# Designing an antibody against a KOW domain-containing protein

An arginine in a loop of the target, a KOW domain-containing protein from Clostridium, meets both chains of our starting antibody Fv. What should an antibody place around it?

Target: MKVGDKIWLRKYIGRSGHIIETTIKSIGRKYITVECLPKKKFYIENLQQKDGCGISDFLIRDIKQYVEREKRRKKVNKLLRFNWKRLNADDLEQILNILSNYKEEN

Starting design: VH: EVQLVQSGAEVKKPGSSVKVSCKASGGSLRFSSISWVRQAPGQGLEWMGGILILIRNTNYAQKFQGRVTITADESTSTAYMELSSLRSEDTAVYYCARLSIRPDDDVTSWGQGTLVTVSS VL: NFMLTQPHSVSESPGKTVTISCTRSSGSIRSDDVYWYQQRPGSAPTTVIYRNDQRPSGVPDRFSGSIDSSSNSASLTISGLKTEDEADYYCQSPTDDGTIEVFGGGTKLTVL

Every structure and binding outcome here is a computational prediction, with no laboratory measurement behind it. HC and LC mark the antibody's heavy and light chains, and numbering is sequential along each chain, which makes that arginine target Arg29. Each variant is built on the running best, initially the starting design.

## HC S33H and LC D33M

What happens when both CDR1 loops take larger side chains? The variant underperforms the starting design in silico and is dropped. HC Ser33 had hydrogen-bonded to the backbone of target Arg29, and LC Asp33 had paired with target Lys50. Crowding or lost charge could be responsible, but no reliable pose shows which.

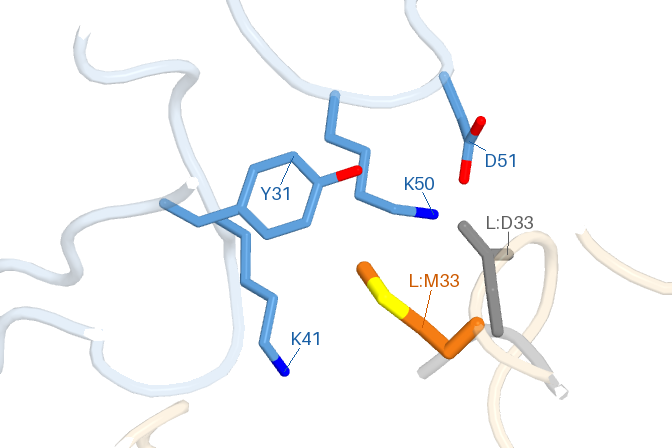
LC D33M overlaid on the earlier pose, with the old side chain gray, the new one orange, and target Tyr31, Lys41, Lys50 and Asp51 blue. Here and below, any dashes link polar atoms that lie close in one sampled model; the discussion ignores those that don't recur across predictions.

## HC P103H and LC P94D

Suppose each CDR3 gives up a proline: what follows? This variant outperforms the start in silico and becomes the running best. HC His103 keeps proline's packing on target Tyr43 and adds hydrogen bonding to target Glu45. LC Asp94 forms a salt bridge with target Arg29, where proline had no lasting contact. Either gain may outweigh the packing lost elsewhere.

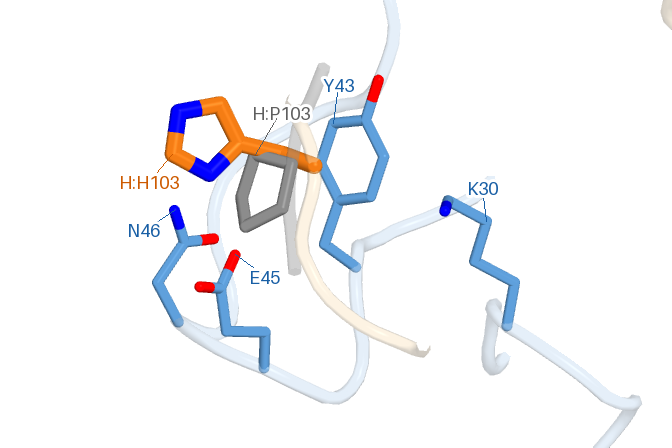
HC P103H beside target Tyr43 and Glu45.

## HC I101Y and LC S31Q

How do an aromatic ring in CDR-H3 and a glutamine in CDR-L1 fare? Together they underperform in silico. LC Gln31 retains serine's backbone hydrogen bond to target Lys41. HC Tyr101 extends isoleucine's packing on target Ile44 to target Lys30 and Glu45, but HC Ser33, Ser100 and Arg102 lose hydrogen bonds to the arginine's loop. The ring may displace its neighbors.

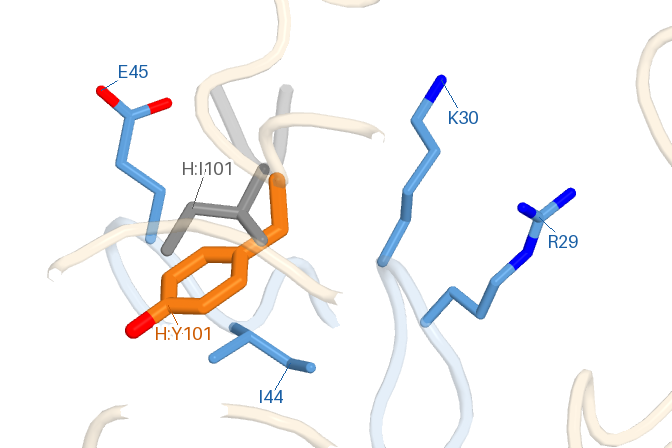
HC I101Y among target Arg29, Lys30, Ile44 and Glu45.

## HC F31Y and LC G98L

What about an added hydroxyl in CDR-H1 and a leucine in CDR-L3? The pair outperforms the running best in silico, and both edits carry forward. LC Gly98 only grazed the target, whereas leucine rests against target Gly28, Tyr31, Ile32 and Lys41. HC position 31 makes no steady contact either way, so leucine filling space is the likelier explanation, though it is not tested alone.

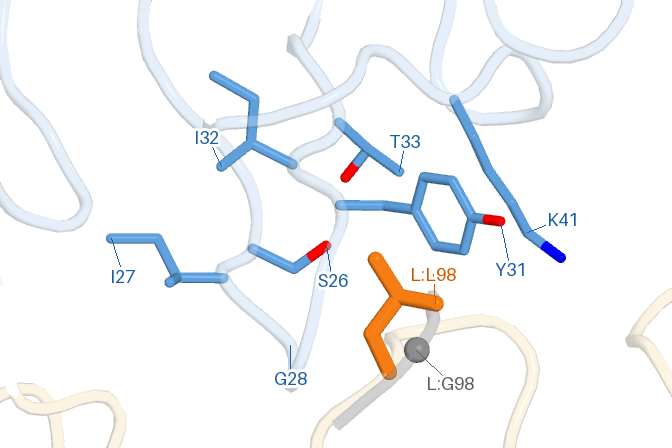
LC G98L with target Gly28, Tyr31, Ile32 and Lys41.

## HC S33A and HC L99F

Can the heavy chain trade a hydroxyl here for a ring there? In silico, the variant underperforms badly and yields no dependable pose. HC Ser33 and Leu99 both lay against target Arg29. Alanine cannot offer a side-chain hydrogen bond, and phenylalanine may crowd the arginine.

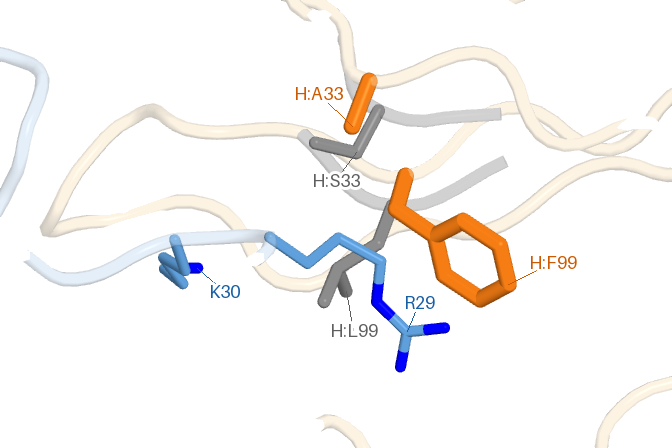
HC L99F and S33A near target Arg29 and Lys30.

## HC S35T and HC N57M

Does the site suit slightly greasier residues in CDR-H1 and CDR-H2? These underperform by a wide margin in silico. HC Ser35 had brushed target Arg29, and HC Asn57 had leaned on target Ile27. With no trustworthy new pose, those modest contacts leave the large drop unexplained.

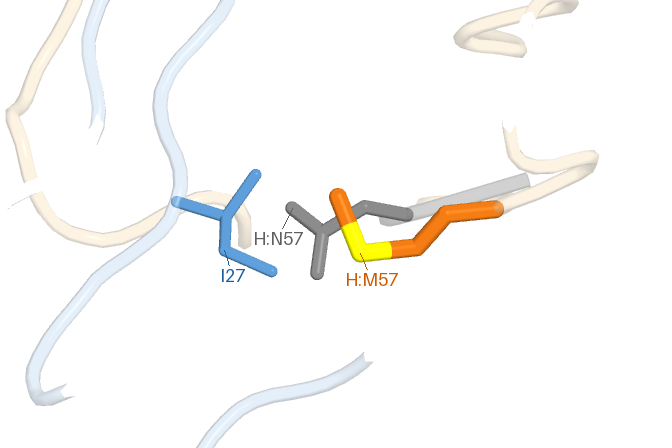
HC N57M next to target Ile27.

## LC D94R and LC L98G

What if CDR-L3 reverses a charge and returns to glycine? The result underperforms heavily in silico, and its placement is uncertain. Arginine puts a like charge where LC Asp94 paired with target Arg29, while glycine removes the leucine that packed around target Tyr31 and Lys41. Both could hurt.

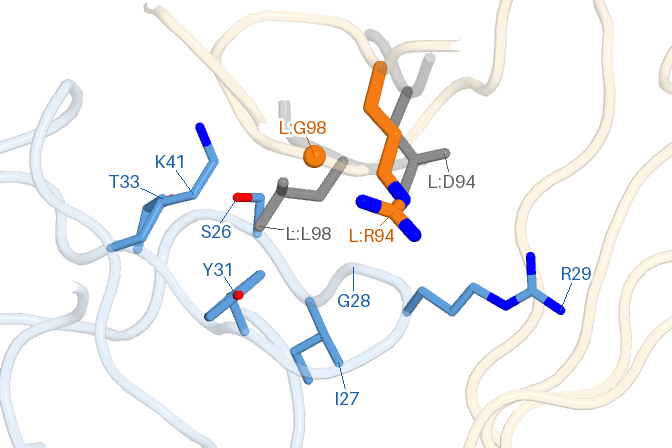
LC L98G and D94R with target Arg29, Tyr31 and Lys41.

## HC I55T and LC D32K

How does a smaller CDR-H2 residue combine with a charge reversal in CDR-L1? The combination underperforms in silico. HC Thr55 gives up isoleucine's packing on target Ile27 and only skims target Met1. LC position 32 switches its salt bridge from target Lys41 to target Asp51, and LC Leu98 loses some packing. A new ion pair need not repay what is surrendered.

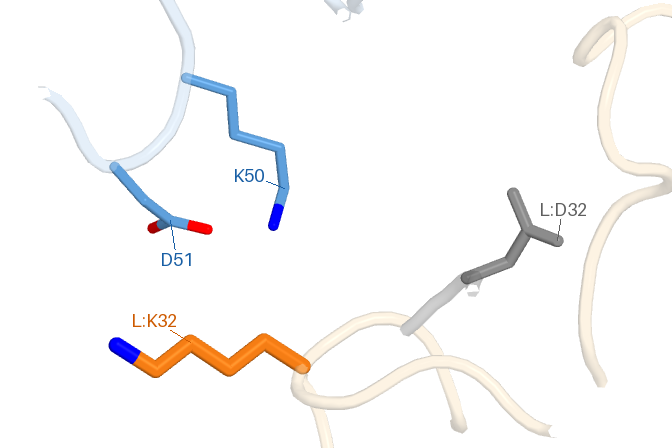
LC D32K near target Lys50 and Asp51, with the old binder overlaid on the new pose.

## HC I55T and LC R51K

And the same threonine with a lysine in CDR-L2? This variant roughly matches the running best in silico and is not kept. HC Thr55 again leaves target Ile27. LC Lys51 keeps the hydrogen bond to target Tyr43, shedding both arginine's salt bridge with target Asp51 and its closeness to positive target Lys50, changes that may cancel. The comparison suggests that LC D32K was the costlier edit in the previous variant.

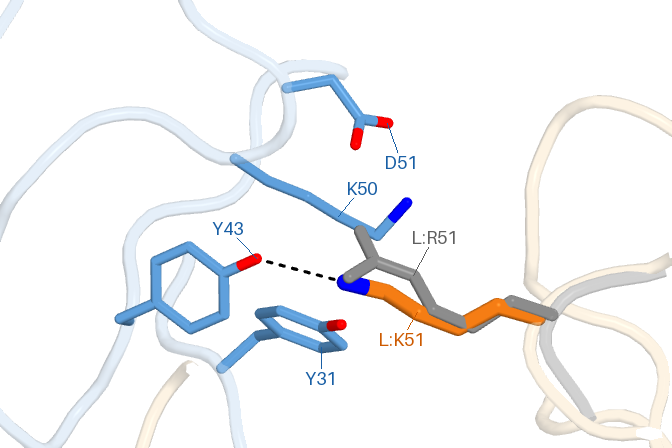
LC R51K among target Tyr31, Tyr43, Lys50 and Asp51.

## HC I101Y and LC Q92Y

Is there room for a tyrosine in each CDR3? The variant underperforms severely in silico. HC Ile101 and LC Gln92 had only light contact with target Arg29, but light contact need not mean spare room. Crowding is plausible, although the new pose is too uncertain to tell.

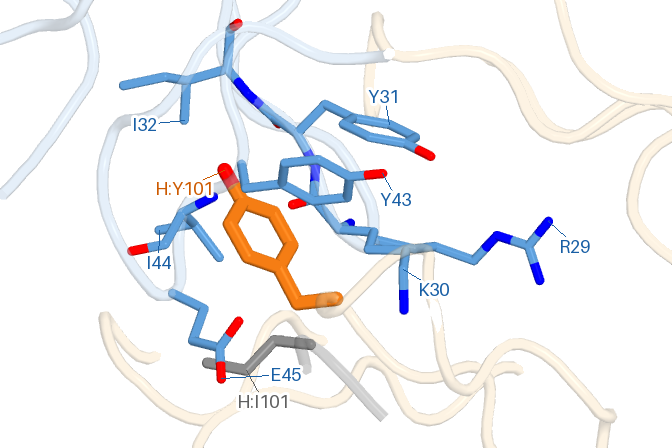
HC I101Y overlaid on the earlier pose, near target Arg29, Lys30, Ile44 and Glu45.

## HC I101V and HC D105S

What does trimming CDR-H3 side chains do? Performance stays about level in silico, so the running best stands. HC Val101 settles against target Lys30 and Ile44, which isoleucine merely grazed. HC Ser105 keeps the hydrogen bond to target Lys30, presumably because that bond uses the antibody's backbone.

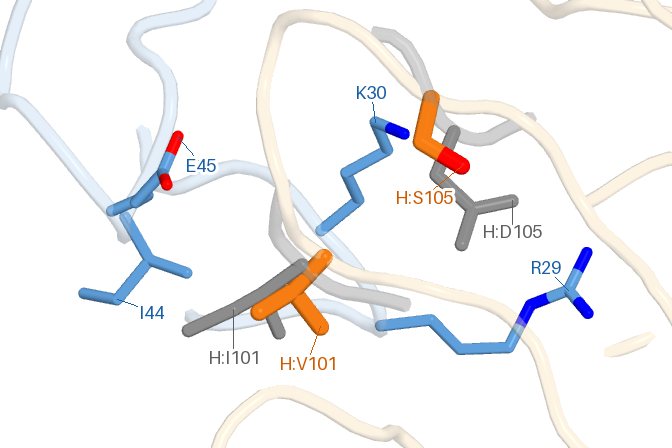
HC I101V and D105S with target Lys30 and Ile44.

## HC L52V and HC H103P

What comes of shortening a CDR-H2 leucine while restoring the CDR-H3 proline? The variant outperforms in silico and takes over as the running best. HC Val52 keeps leucine's contact with target Ile44 and adds target Arg29. HC Pro103 exchanges hydrogen bonding to target Glu45 for packing, and HC Tyr31 now reaches that glutamate too, while LC Leu98 loses some contact. Since swaps in both directions at HC position 103 accompany gains, their partner edits may matter more.

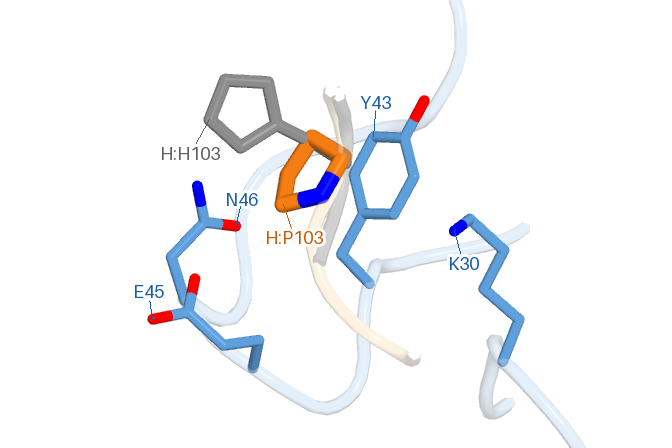
HC H103P beside target Tyr43 and Glu45.

## HC I101Y and HC R102W

How do adjacent aromatics in CDR-H3 do? They underperform sharply in silico, with no credible pose. HC Ile101 and Arg102 had both rested on target Glu45, and the backbone of HC Arg102 had bonded to target Lys30. The rings may distort this loop, and a positive charge near the glutamate also disappears.

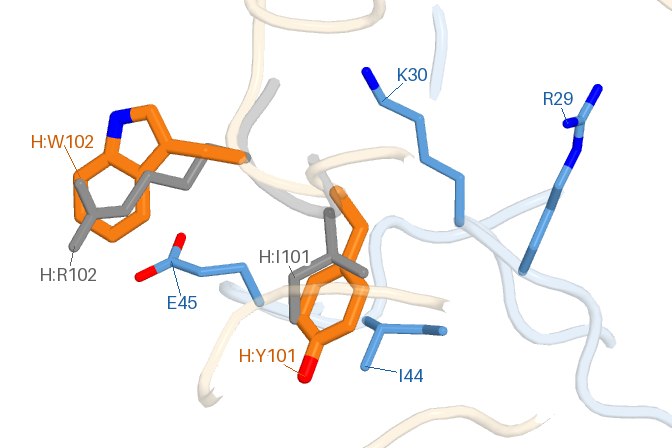
HC I101Y and R102W near target Lys30, Ile44 and Glu45.

## HC I101E and LC D97T

What if CDR-H3 gains an acid while CDR-L3 loses one? In silico, this greatly underperforms the running best. HC Glu101 lies against target Glu45 as isoleucine did, now bringing like charges together. LC Thr97 loses aspartate's backbone hydrogen bond to target Ser26, and LC Leu98 comes away from target Tyr31 and Lys41. Repulsion, a shifted loop or both could be at work.

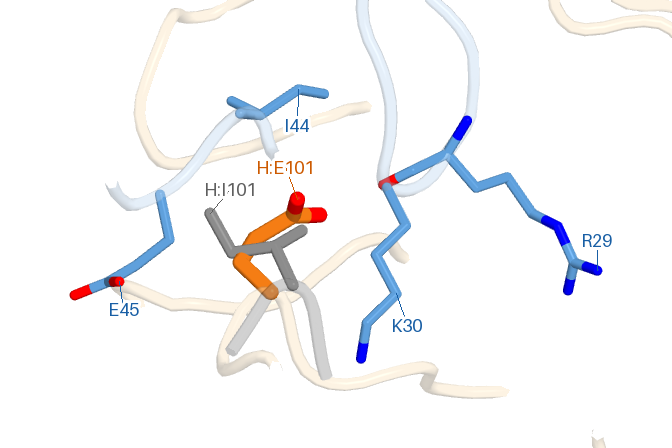
HC I101E with target Ile44 and Glu45.

## HC S33G and HC N57P

How does the heavy chain respond to a flexible glycine and a rigid proline? The variant underperforms by a long way in silico and cannot be placed reliably. Glycine removes the serine side chain that met target Arg29, and proline may bend CDR-H2 where asparagine touched target Ile27.

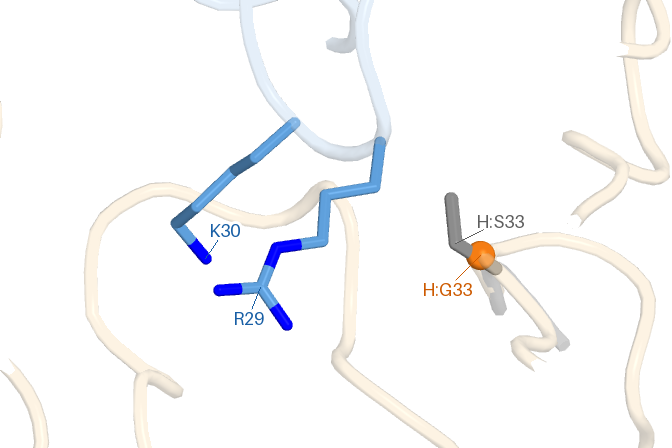
HC S33G beside target Arg29 and Lys30.

## HC V52I and LC D97E

Does one extra carbon in each of two side chains matter? The variant underperforms steeply in silico. HC Ile52 keeps target Ile44 but loses target Arg29, and LC Glu97 loses the backbone hydrogen bond to target Ser26. Despite new contacts from LC Asp94 and Asp96, HC Asn59 and LC Leu98 lose theirs. Both variants at LC position 97 undo the neighboring leucine's packing, suggesting that aspartate helps shape this loop.

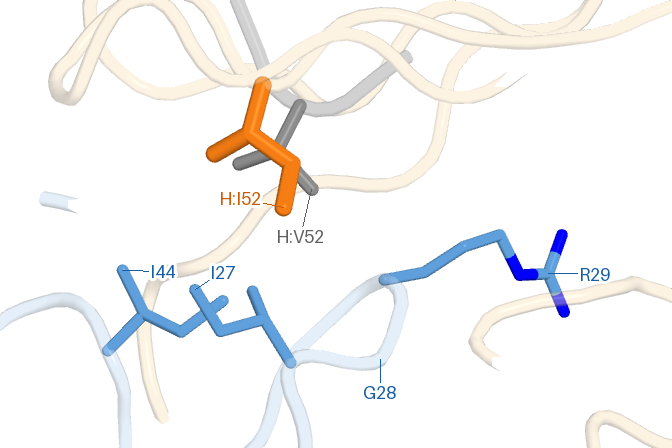
HC V52I among target Ile27, Arg29 and Ile44.

## What the target asks of a binder

The overall best is the variant made with HC L52V and H103P. It differs from the start by HC F31Y, HC L52V, LC P94D and LC G98L, and far outperforms it in silico, with a moderately confident predicted interface.

Final design: VH: EVQLVQSGAEVKKPGSSVKVSCKASGGSLRYSSISWVRQAPGQGLEWMGGIVILIRNTNYAQKFQGRVTITADESTSTAYMELSSLRSEDTAVYYCARLSIRPDDDVTSWGQGTLVTVSS VL: NFMLTQPHSVSESPGKTVTISCTRSSGSIRSDDVYWYQQRPGSAPTTVIYRNDQRPSGVPDRFSGSIDSSSNSASLTISGLKTEDEADYYCQSDTDDLTIEVFGGGTKLTVL

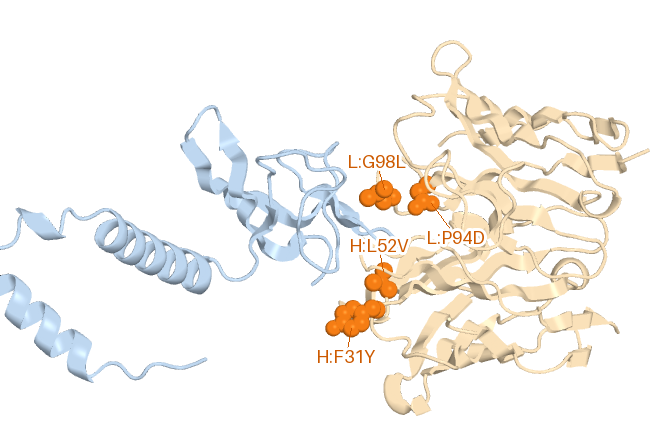
The final complex, with the target pale blue, the antibody pale orange and side chains that differ from the start as orange spheres.

The predictions favor enclosing target Arg29 with acids at LC positions 94 and 101, a hydrogen-bonding LC Gln92, a small HC Ser33, and aliphatic HC Val52 and Leu99. Next door, target Lys30 takes the CDR-H3 backbone and HC Asp106, while LC Asp32 and Asp33 answer target Lys41 and Lys50.

Around this charged center, they favor moderate nonpolar side chains: LC Leu98 on target Tyr31, with LC Asp97 beside it, and isoleucine or valine at HC position 101. HC positions 55, 103 and 105 appear more forgiving. Because edits came in pairs, individual blame remains tentative, but the predictions argue against aromatics crowding target Arg29, reversing the light chain's acids, an acid facing target Glu45, and replacing HC Ser33, HC Asn57 or LC Asp97.